Designing a minibinder against a bacterial DinB-like protein

One lysine stood out at the binding site on this bacterial DinB-like domain-containing protein: it offered a charge for a salt bridge, a long side chain for packing and a backbone open to hydrogen bonding. Around it lay proline-rich loops and charged helical residues.

Target sequence: MNWTELLKNEIEHTYTVTEGLLDLVEDDSLDWKPCAENNWMTTGQLLRHITDACGAAIRGFVTGDWGLPEGVEFSDLPPEEMLPPAEKLPTIERVARAKELLAMDKKLALDMLAQCDESALANNIANAPWDSSEMVLGHRLLQMIDHLSQHKGQLFYYLKLQGKPVHTGHLWGA

The starting minibinder had 65 residues and three helices: FIVDQLIALLRQMLDESTDPEEREELKEALRELIEVYDDGGPSDYDEVVRRAIELIKRIREKRAQ

Computed backbone of the complex, before any changes:
Amino acid sequence: MNWTELLKNEIEHTYTVTEGLLDLVEDDSLDWKPCAENNWMTTGQLLRHITDACGAAIRGFVTGDWGLPEGVEFSDLPPEEMLPPAEKLPTIERVARAKELLAMDKKLALDMLAQCDESALANNIANAPWDSSEMVLGHRLLQMIDHLSQHKGQLFYYLKLQGKPVHTGHLWGA
Amino acid sequence: FIVDQLIALLRQMLDESTDPEEREELKEALRELIEVYDDGGPSDYDEVVRRAIELIKRIREKRAQ
Repeated sequence: MNWTELLKNEIEHTYTVTEGLLDLVEDDSLDWKPCAENNWMTTGQLLRHITDACGAAIRGFVTGDWGLPEGVEFSDLPPEEMLPPAEKLPTIERVARAKELLAMDKKLALDMLAQCDESALANNIANAPWDSSEMVLGHRLLQMIDHLSQHKGQLFYYLKLQGKPVHTGHLWGA
Repeated sequence: FIVDQLIALLRQMLDESTDPEEREELKEALRELIEVYDDGGPSDYDEVVRRAIELIKRIREKRAQ
């Protein structure tokens, strides 16, 4: 198994599981959160974040397009330690919209992977704007899939706390 | 990716603001960012994001004084 096959399989698996979990979320539960404290995402905020957690960053690594306007550098952005509590994050009003956005994000991830040849994935060092670690492009893409997978795991736990009938099969895609 | 963080920061700055003119600038920047984030208005994207970043920088400099 090479980087291309591994990454394609992980994208297909991770998005499939995430899509399955979205089927268990109801619109009237989107304002729910585990704790009243302001540093917790609601379900709606978590869903909106999930739809933007992977594909856009893969595009950044593959193309250099991180969504910044021309002439704007990462150093122009607010420092991460100044970011507000989670309750200020944008939300989503309908699960159906989150499903649409997730499908678009999956397509973006796969389209970007298709632009990579195996040699680039295995050998090209791809630096992240947020750290100084040196990693090959394939590993960086895997980290972005892992990022989505972590939030998919968070969604699974949110559903469990809400009393939804979830079990390990939903987390693994069975 | 970037725009959700900018929206969250502008919301926090708005909650902290007591200056009526600053509050109106923050509300307008928020409205514009939410529109490009949700509706995908690509022709305005670069200018909306640039204006939001410039507003944040100006307010931070003002508050640091």

All structures and binding outcomes here were computed by prediction rather than measured. Each round made substitutions in the current lead, the best design so far, and only improvements were carried forward.

Round 1 changed R to T at position 50, in binder helix 3, where arginine lay against target P69 and hydrogen-bonded to the E70 backbone. The variant showed essentially no change in predicted affinity. Threonine only grazed target P69 and V72, while binder I56 reached target P78, suggesting that the hydrogen bond was dispensable.

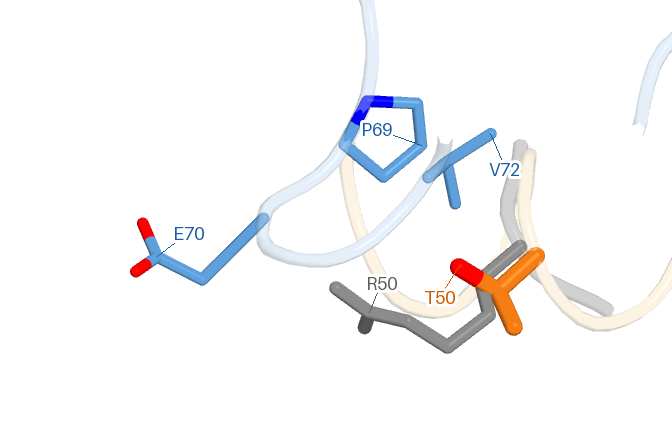
R to T at position 50, with the old side chain gray, the new one orange, and target P69, E70 and V72 blue. Only one of the repeated predictions is pictured each time, with dashes for its possible hydrogen bonds; the text follows the consensus of the predictions, so the two can differ.

Round 2 combined I to D at position 34, Y to W at 37 and R to N at 60. In binder helix 2, I34 had no steady partner, while Y37 contacted target R48 and P90; binder R60 touched target P79 and M82. With these substitutions, the binder was predicted to grip better, and it became the current lead. W37 rested against target R48, I92 and L101, binder D34 remained unengaged, and N60 brushed target M82. Binder D4 and D38 gained salt bridges to target R48 and R97, respectively. The broad indole plausibly suited that largely nonpolar patch, though no single substitution could be credited.

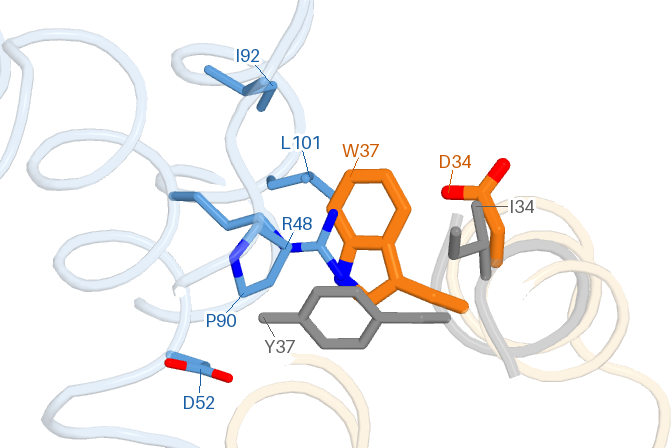
Y to W at position 37 and I to D at 34, with target R48, P90, I92 and L101.

Round 3 made F to H at position 1, D to N at 4 and I to R at 53. The old residues had, respectively, a backbone hydrogen bond to target D52, a salt bridge to target R48 and contact with target L77. The modelled interaction was severely undermined, and no reliable pose emerged. Lost charge pairing or lost nonpolar packing could have been responsible.

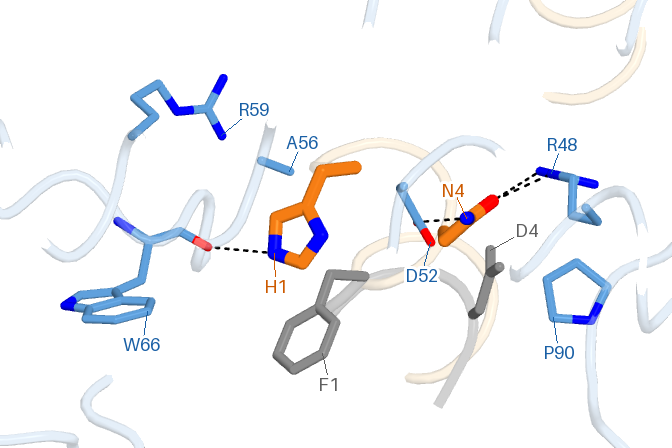
D to N at position 4 and F to H at 1, with target R48, D52 and P90.

Round 4 changed K to R at position 57, where the helix 3 lysine formed a salt bridge with target D76. Against the current lead, this was predicted to leave binding about the same. Arginine found no lasting partner, so that bridge probably contributed little.

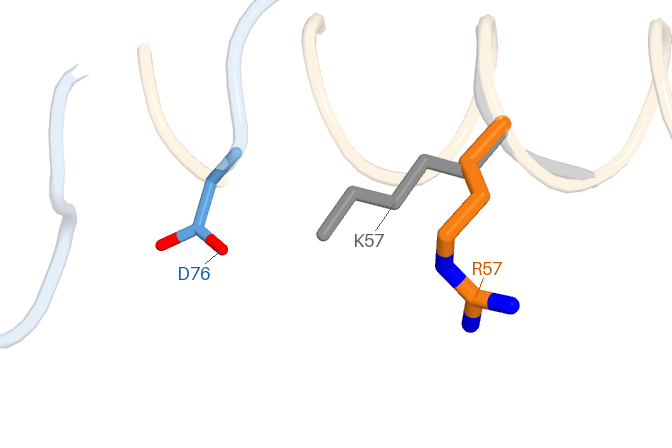
K to R at position 57, with target D76.

Round 5 changed I to Q at position 53, whose side chain sat against target L77. With glutamine in place, the target was predicted to be engaged far worse than by the current lead. The binder could not be placed with confidence. A polar amide was probably a poor neighbor for the target's leucine.

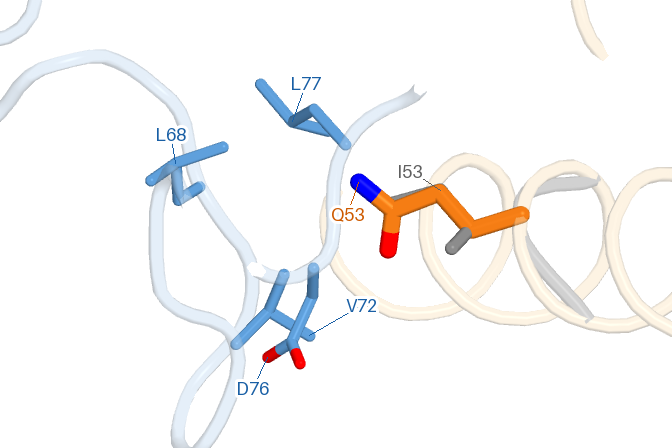
I to Q at position 53, laid onto the earlier pose, with target L68, V72 and L77.

Round 6 changed N to W at position 60, late in helix 3, where asparagine scarcely reached target M82. The variant showed no appreciable change in computed affinity. Tryptophan covered target P79 and M82, but binder D38 lost its bridge to target R97, perhaps offsetting the added packing.

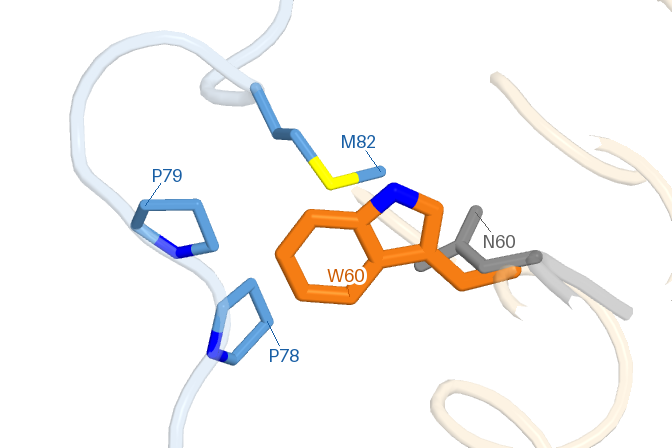
N to W at position 60, with target P78, P79 and M82.

Round 7 made D to L at position 4, V to W at 49 and K to N at 57. Binder D4 and K57 had paired with target R48 and D76, and the valine had touched target P69. This binder was predicted to grip far worse and had no dependable pose. Lost salt bridges or crowding by tryptophan were possible causes.

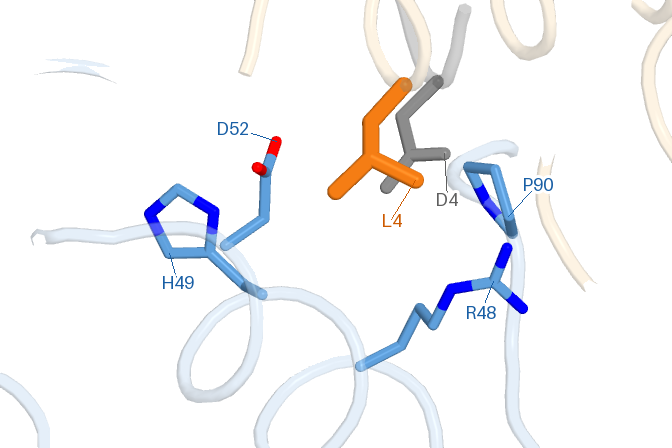
D to L at position 4, with target R48, D52 and P90.

Round 8 changed D to F at position 34, which had no regular contact with the target. Due to this substitution, the predicted interaction was greatly undermined. Phenylalanine merely skimmed target P90, and the contacts did not explain so large a loss.

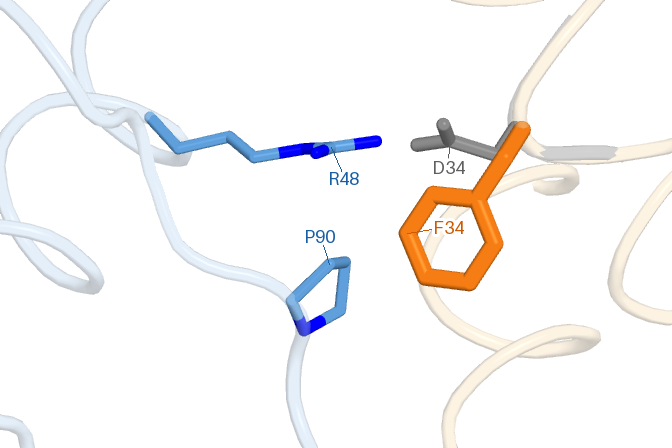
D to F at position 34, with target R48 and P90.

Round 9 changed I to F at position 53, again replacing the partner of target L77. Predicted binding was left about level with the current lead. The ring spread across target L68, V72, D76 and L77, while binder K57 lost its bridge to D76. Set beside the glutamine result, this suggested that nonpolar character mattered more here than size.

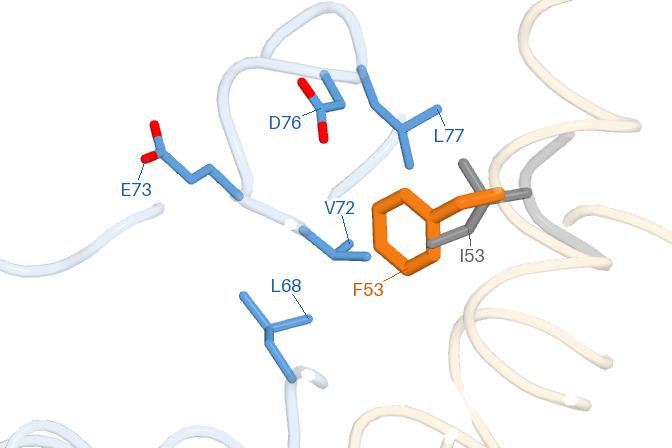
I to F at position 53, with target L68, V72, D76 and L77.

Round 10 made R to A at position 11, Y to R at 45 and N to R at 60. Binder R11 had hydrogen-bonded to the target backbone at K88 and L89, and Y45 at G67, while N60 grazed target M82. With these substitutions in place, the target was engaged worse in the model. Binder R45 kept the hydrogen bond and R60 paired with target E81, but A11 hardly reached target K88. Losing the bonds from R11 was a plausible, unproven cause.

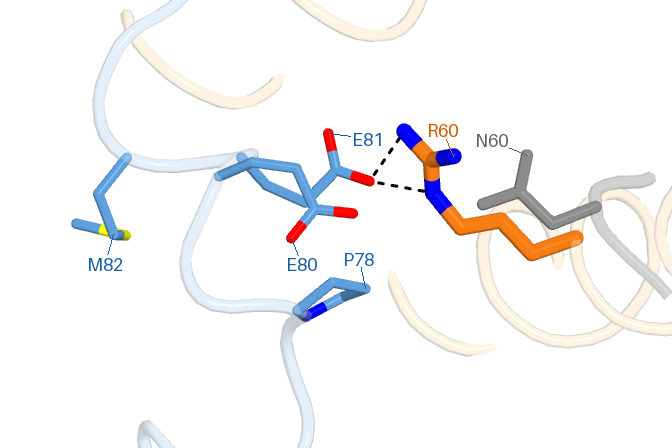
N to R at position 60, with target P78, E81 and M82.

Round 11 changed Q to L at position 12, in helix 1, where glutamine leaned on target P84 and K88. The variant showed little change in predicted affinity. Leucine kept both contacts, which apparently needed no amide.

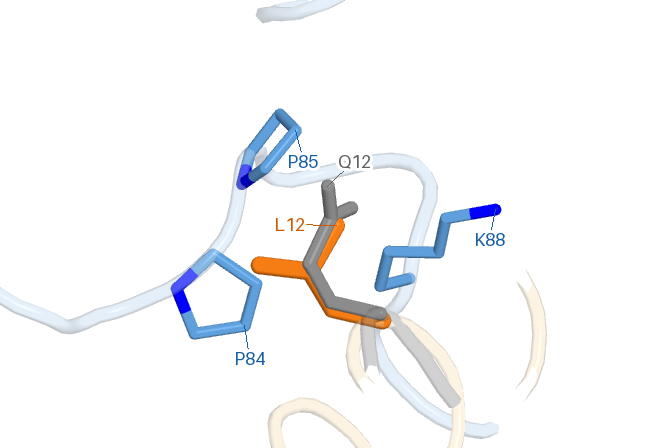
Q to L at position 12, with target P84, P85 and K88.

Round 12 changed W to G at position 37, where the indole met target R48, I92 and L101. With glycine, the binder was expected to grip worse. None of those contacts persisted, supporting a role for the large side chain, although glycine might also have loosened helix 2.

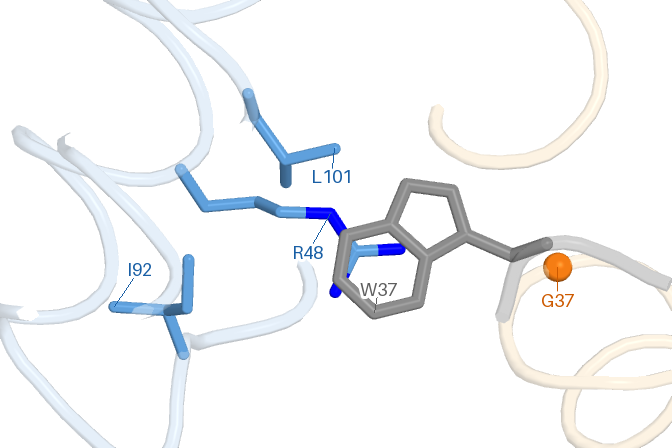
W to G at position 37, with target R48, I92 and L101.

Round 13 made D to G at position 4, Q to R at 12 and D to F at 34. Binder D4 had contacted target R48 and P90, Q12 had touched target P84 and K88, and D34 had no steady partner. The computed interaction was badly undermined. Glycine lost the salt bridge, arginine moved to target P85, and phenylalanine brushed target P90. Binder W37 left target I92 and L101, and D38 lost target R97. Since F34 alone had caused a large loss, the other substitutions' share was unclear.

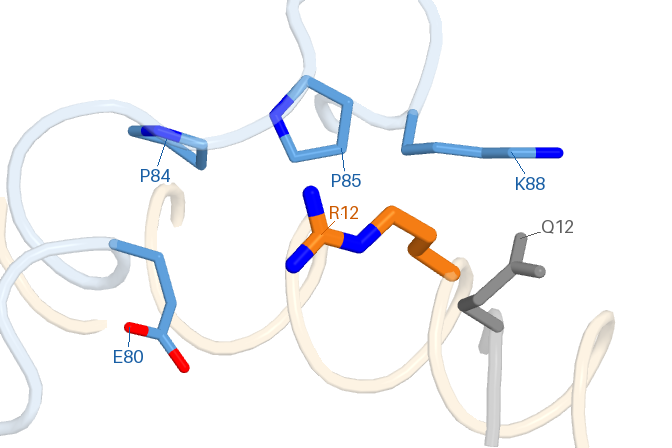
Q to R at position 12, with target P84, P85 and K88.

Round 14 changed F to M at position 1, the binder's terminal loop residue, which made a backbone hydrogen bond to target D52. This was predicted to give a better binder, and it became the current lead. Methionine kept that bond, so its own contacts did not explain the gain. Elsewhere, binder Q5 met target L83 and D46 bonded to the target E70 backbone, perhaps reflecting a small shift in fit.

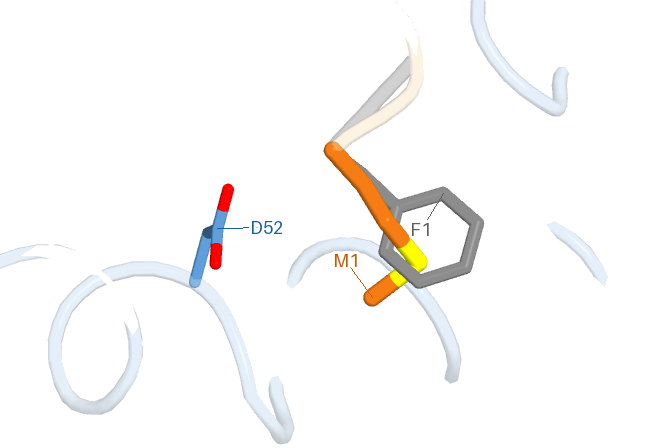
F to M at position 1, with target D52.

Round 15 changed D to P at position 38, in helix 2, where aspartate paired with target R97. With proline in place, the target was predicted to be engaged about as well as by the current lead. The ring touched target L101, so nonpolar contact may have compensated for the salt bridge.

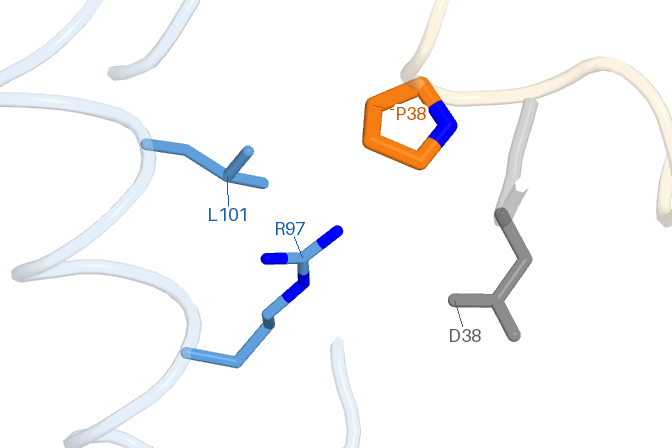
D to P at position 38, with the old binder laid onto the new pose beside target R97 and L101.

Round 16 changed L to I at position 9, where helix 1 met target P78 and P84. The variant showed a gain in predicted affinity and became the current lead. Isoleucine contacted target P78, M82 and L83, and binder I56 and N60 also settled against M82, while K57 let go of target D76. Branching nearer the backbone apparently fitted this nonpolar stretch better.

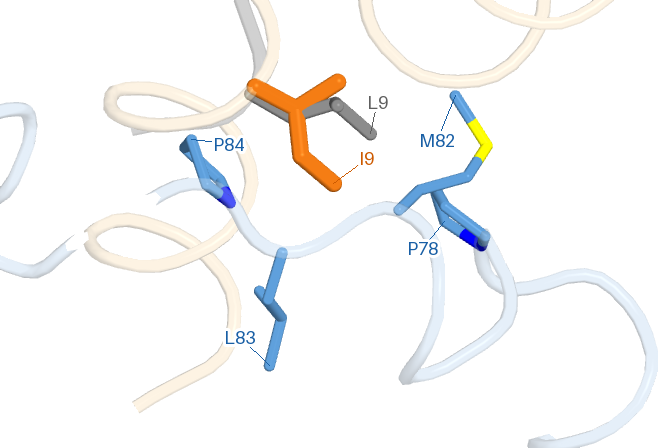
L to I at position 9, with target P78, M82, L83 and P84.

Round 17 made M to F at position 1, Q to L at 5 and D to E at 38. The old residues had, respectively, grazed target D52, touched target L83 and paired with target R97. This binder was predicted to grip worse. Phenylalanine reached target W66 and F74 and leucine met target M82 and P84, but glutamate lost the bridge, and binder L6 and I9 left target P78. The losses seemingly outweighed the new packing, though no one substitution could be blamed.

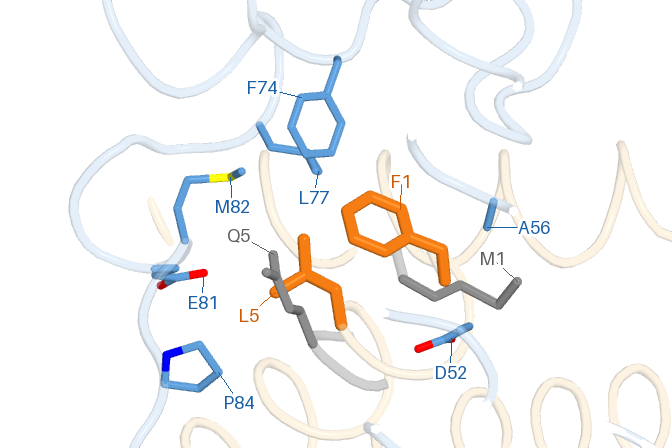
M to F at position 1 and Q to L at 5, with target D52, F74, M82 and P84.

Round 18 changed R to E at position 50, where arginine hydrogen-bonded to the target E70 backbone. Due to this charge reversal, the modelled interaction was undermined. Glutamate lay against target P69 without that bond. Because neutral threonine had been tolerated in the starting design, repulsion from the acidic target loop seemed a likelier cause than the missing bond.

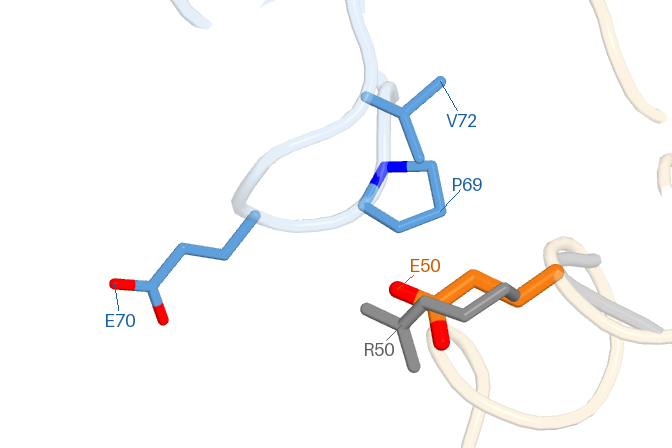
R to E at position 50, with target P69, E70 and V72.

Round 19 changed R to P at position 11, where arginine bonded to the backbone of target K88 and L89. With proline in place, predicted engagement was far worse than with the current lead. Proline made no lasting contact, and binder A8 and D15 also lost their hold on target K88. Besides removing hydrogen bonds, it probably distorted helix 1, which would fit the milder loss in the variant carrying alanine here.

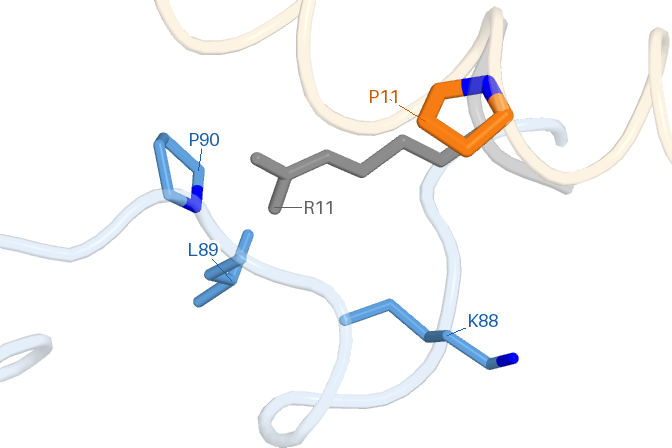
R to P at position 11, with target K88, L89 and P90.

The best design overall came from round 16 and was predicted to bind far better than the start, with a confidently modelled interface. It carried F to M at position 1, L to I at 9, I to D at 34, Y to W at 37 and R to N at 60.

Final sequence: MIVDQLIAILRQMLDESTDPEEREELKEALRELDEVWDDGGPSDYDEVVRRAIELIKRINEKRAQ

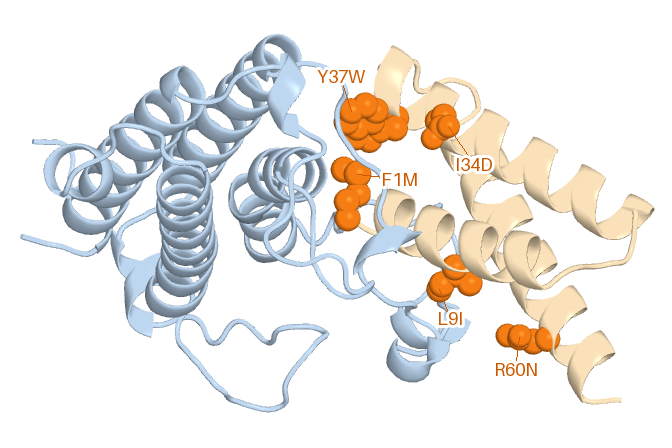
The whole final complex, with the target pale blue, the binder pale orange and the side chains that differ from the start as orange spheres.

The predictions favored a binder with nonpolar anchors on all three helices: isoleucine at position 9 against target P78, M82 and L83, tryptophan at 37 against target R48, I92 and L101, and isoleucine or phenylalanine at 53 against target L77. They also favored an unbroken helix 1, with R11 bonding to the target backbone at K88 and L89. Binder M1 and D34 were preferred over phenylalanine for reasons the contacts left unclear. Binder D4, paired with target R48, seemed worth keeping, although it was never changed alone. Binder positions 12, 38, 57 and 60 each tolerated a single substitution without improving.

The substitutions to avoid, by these predictions, were proline at binder position 11, phenylalanine at 34, glycine at 37, glutamate at 50 and a polar side chain at 53.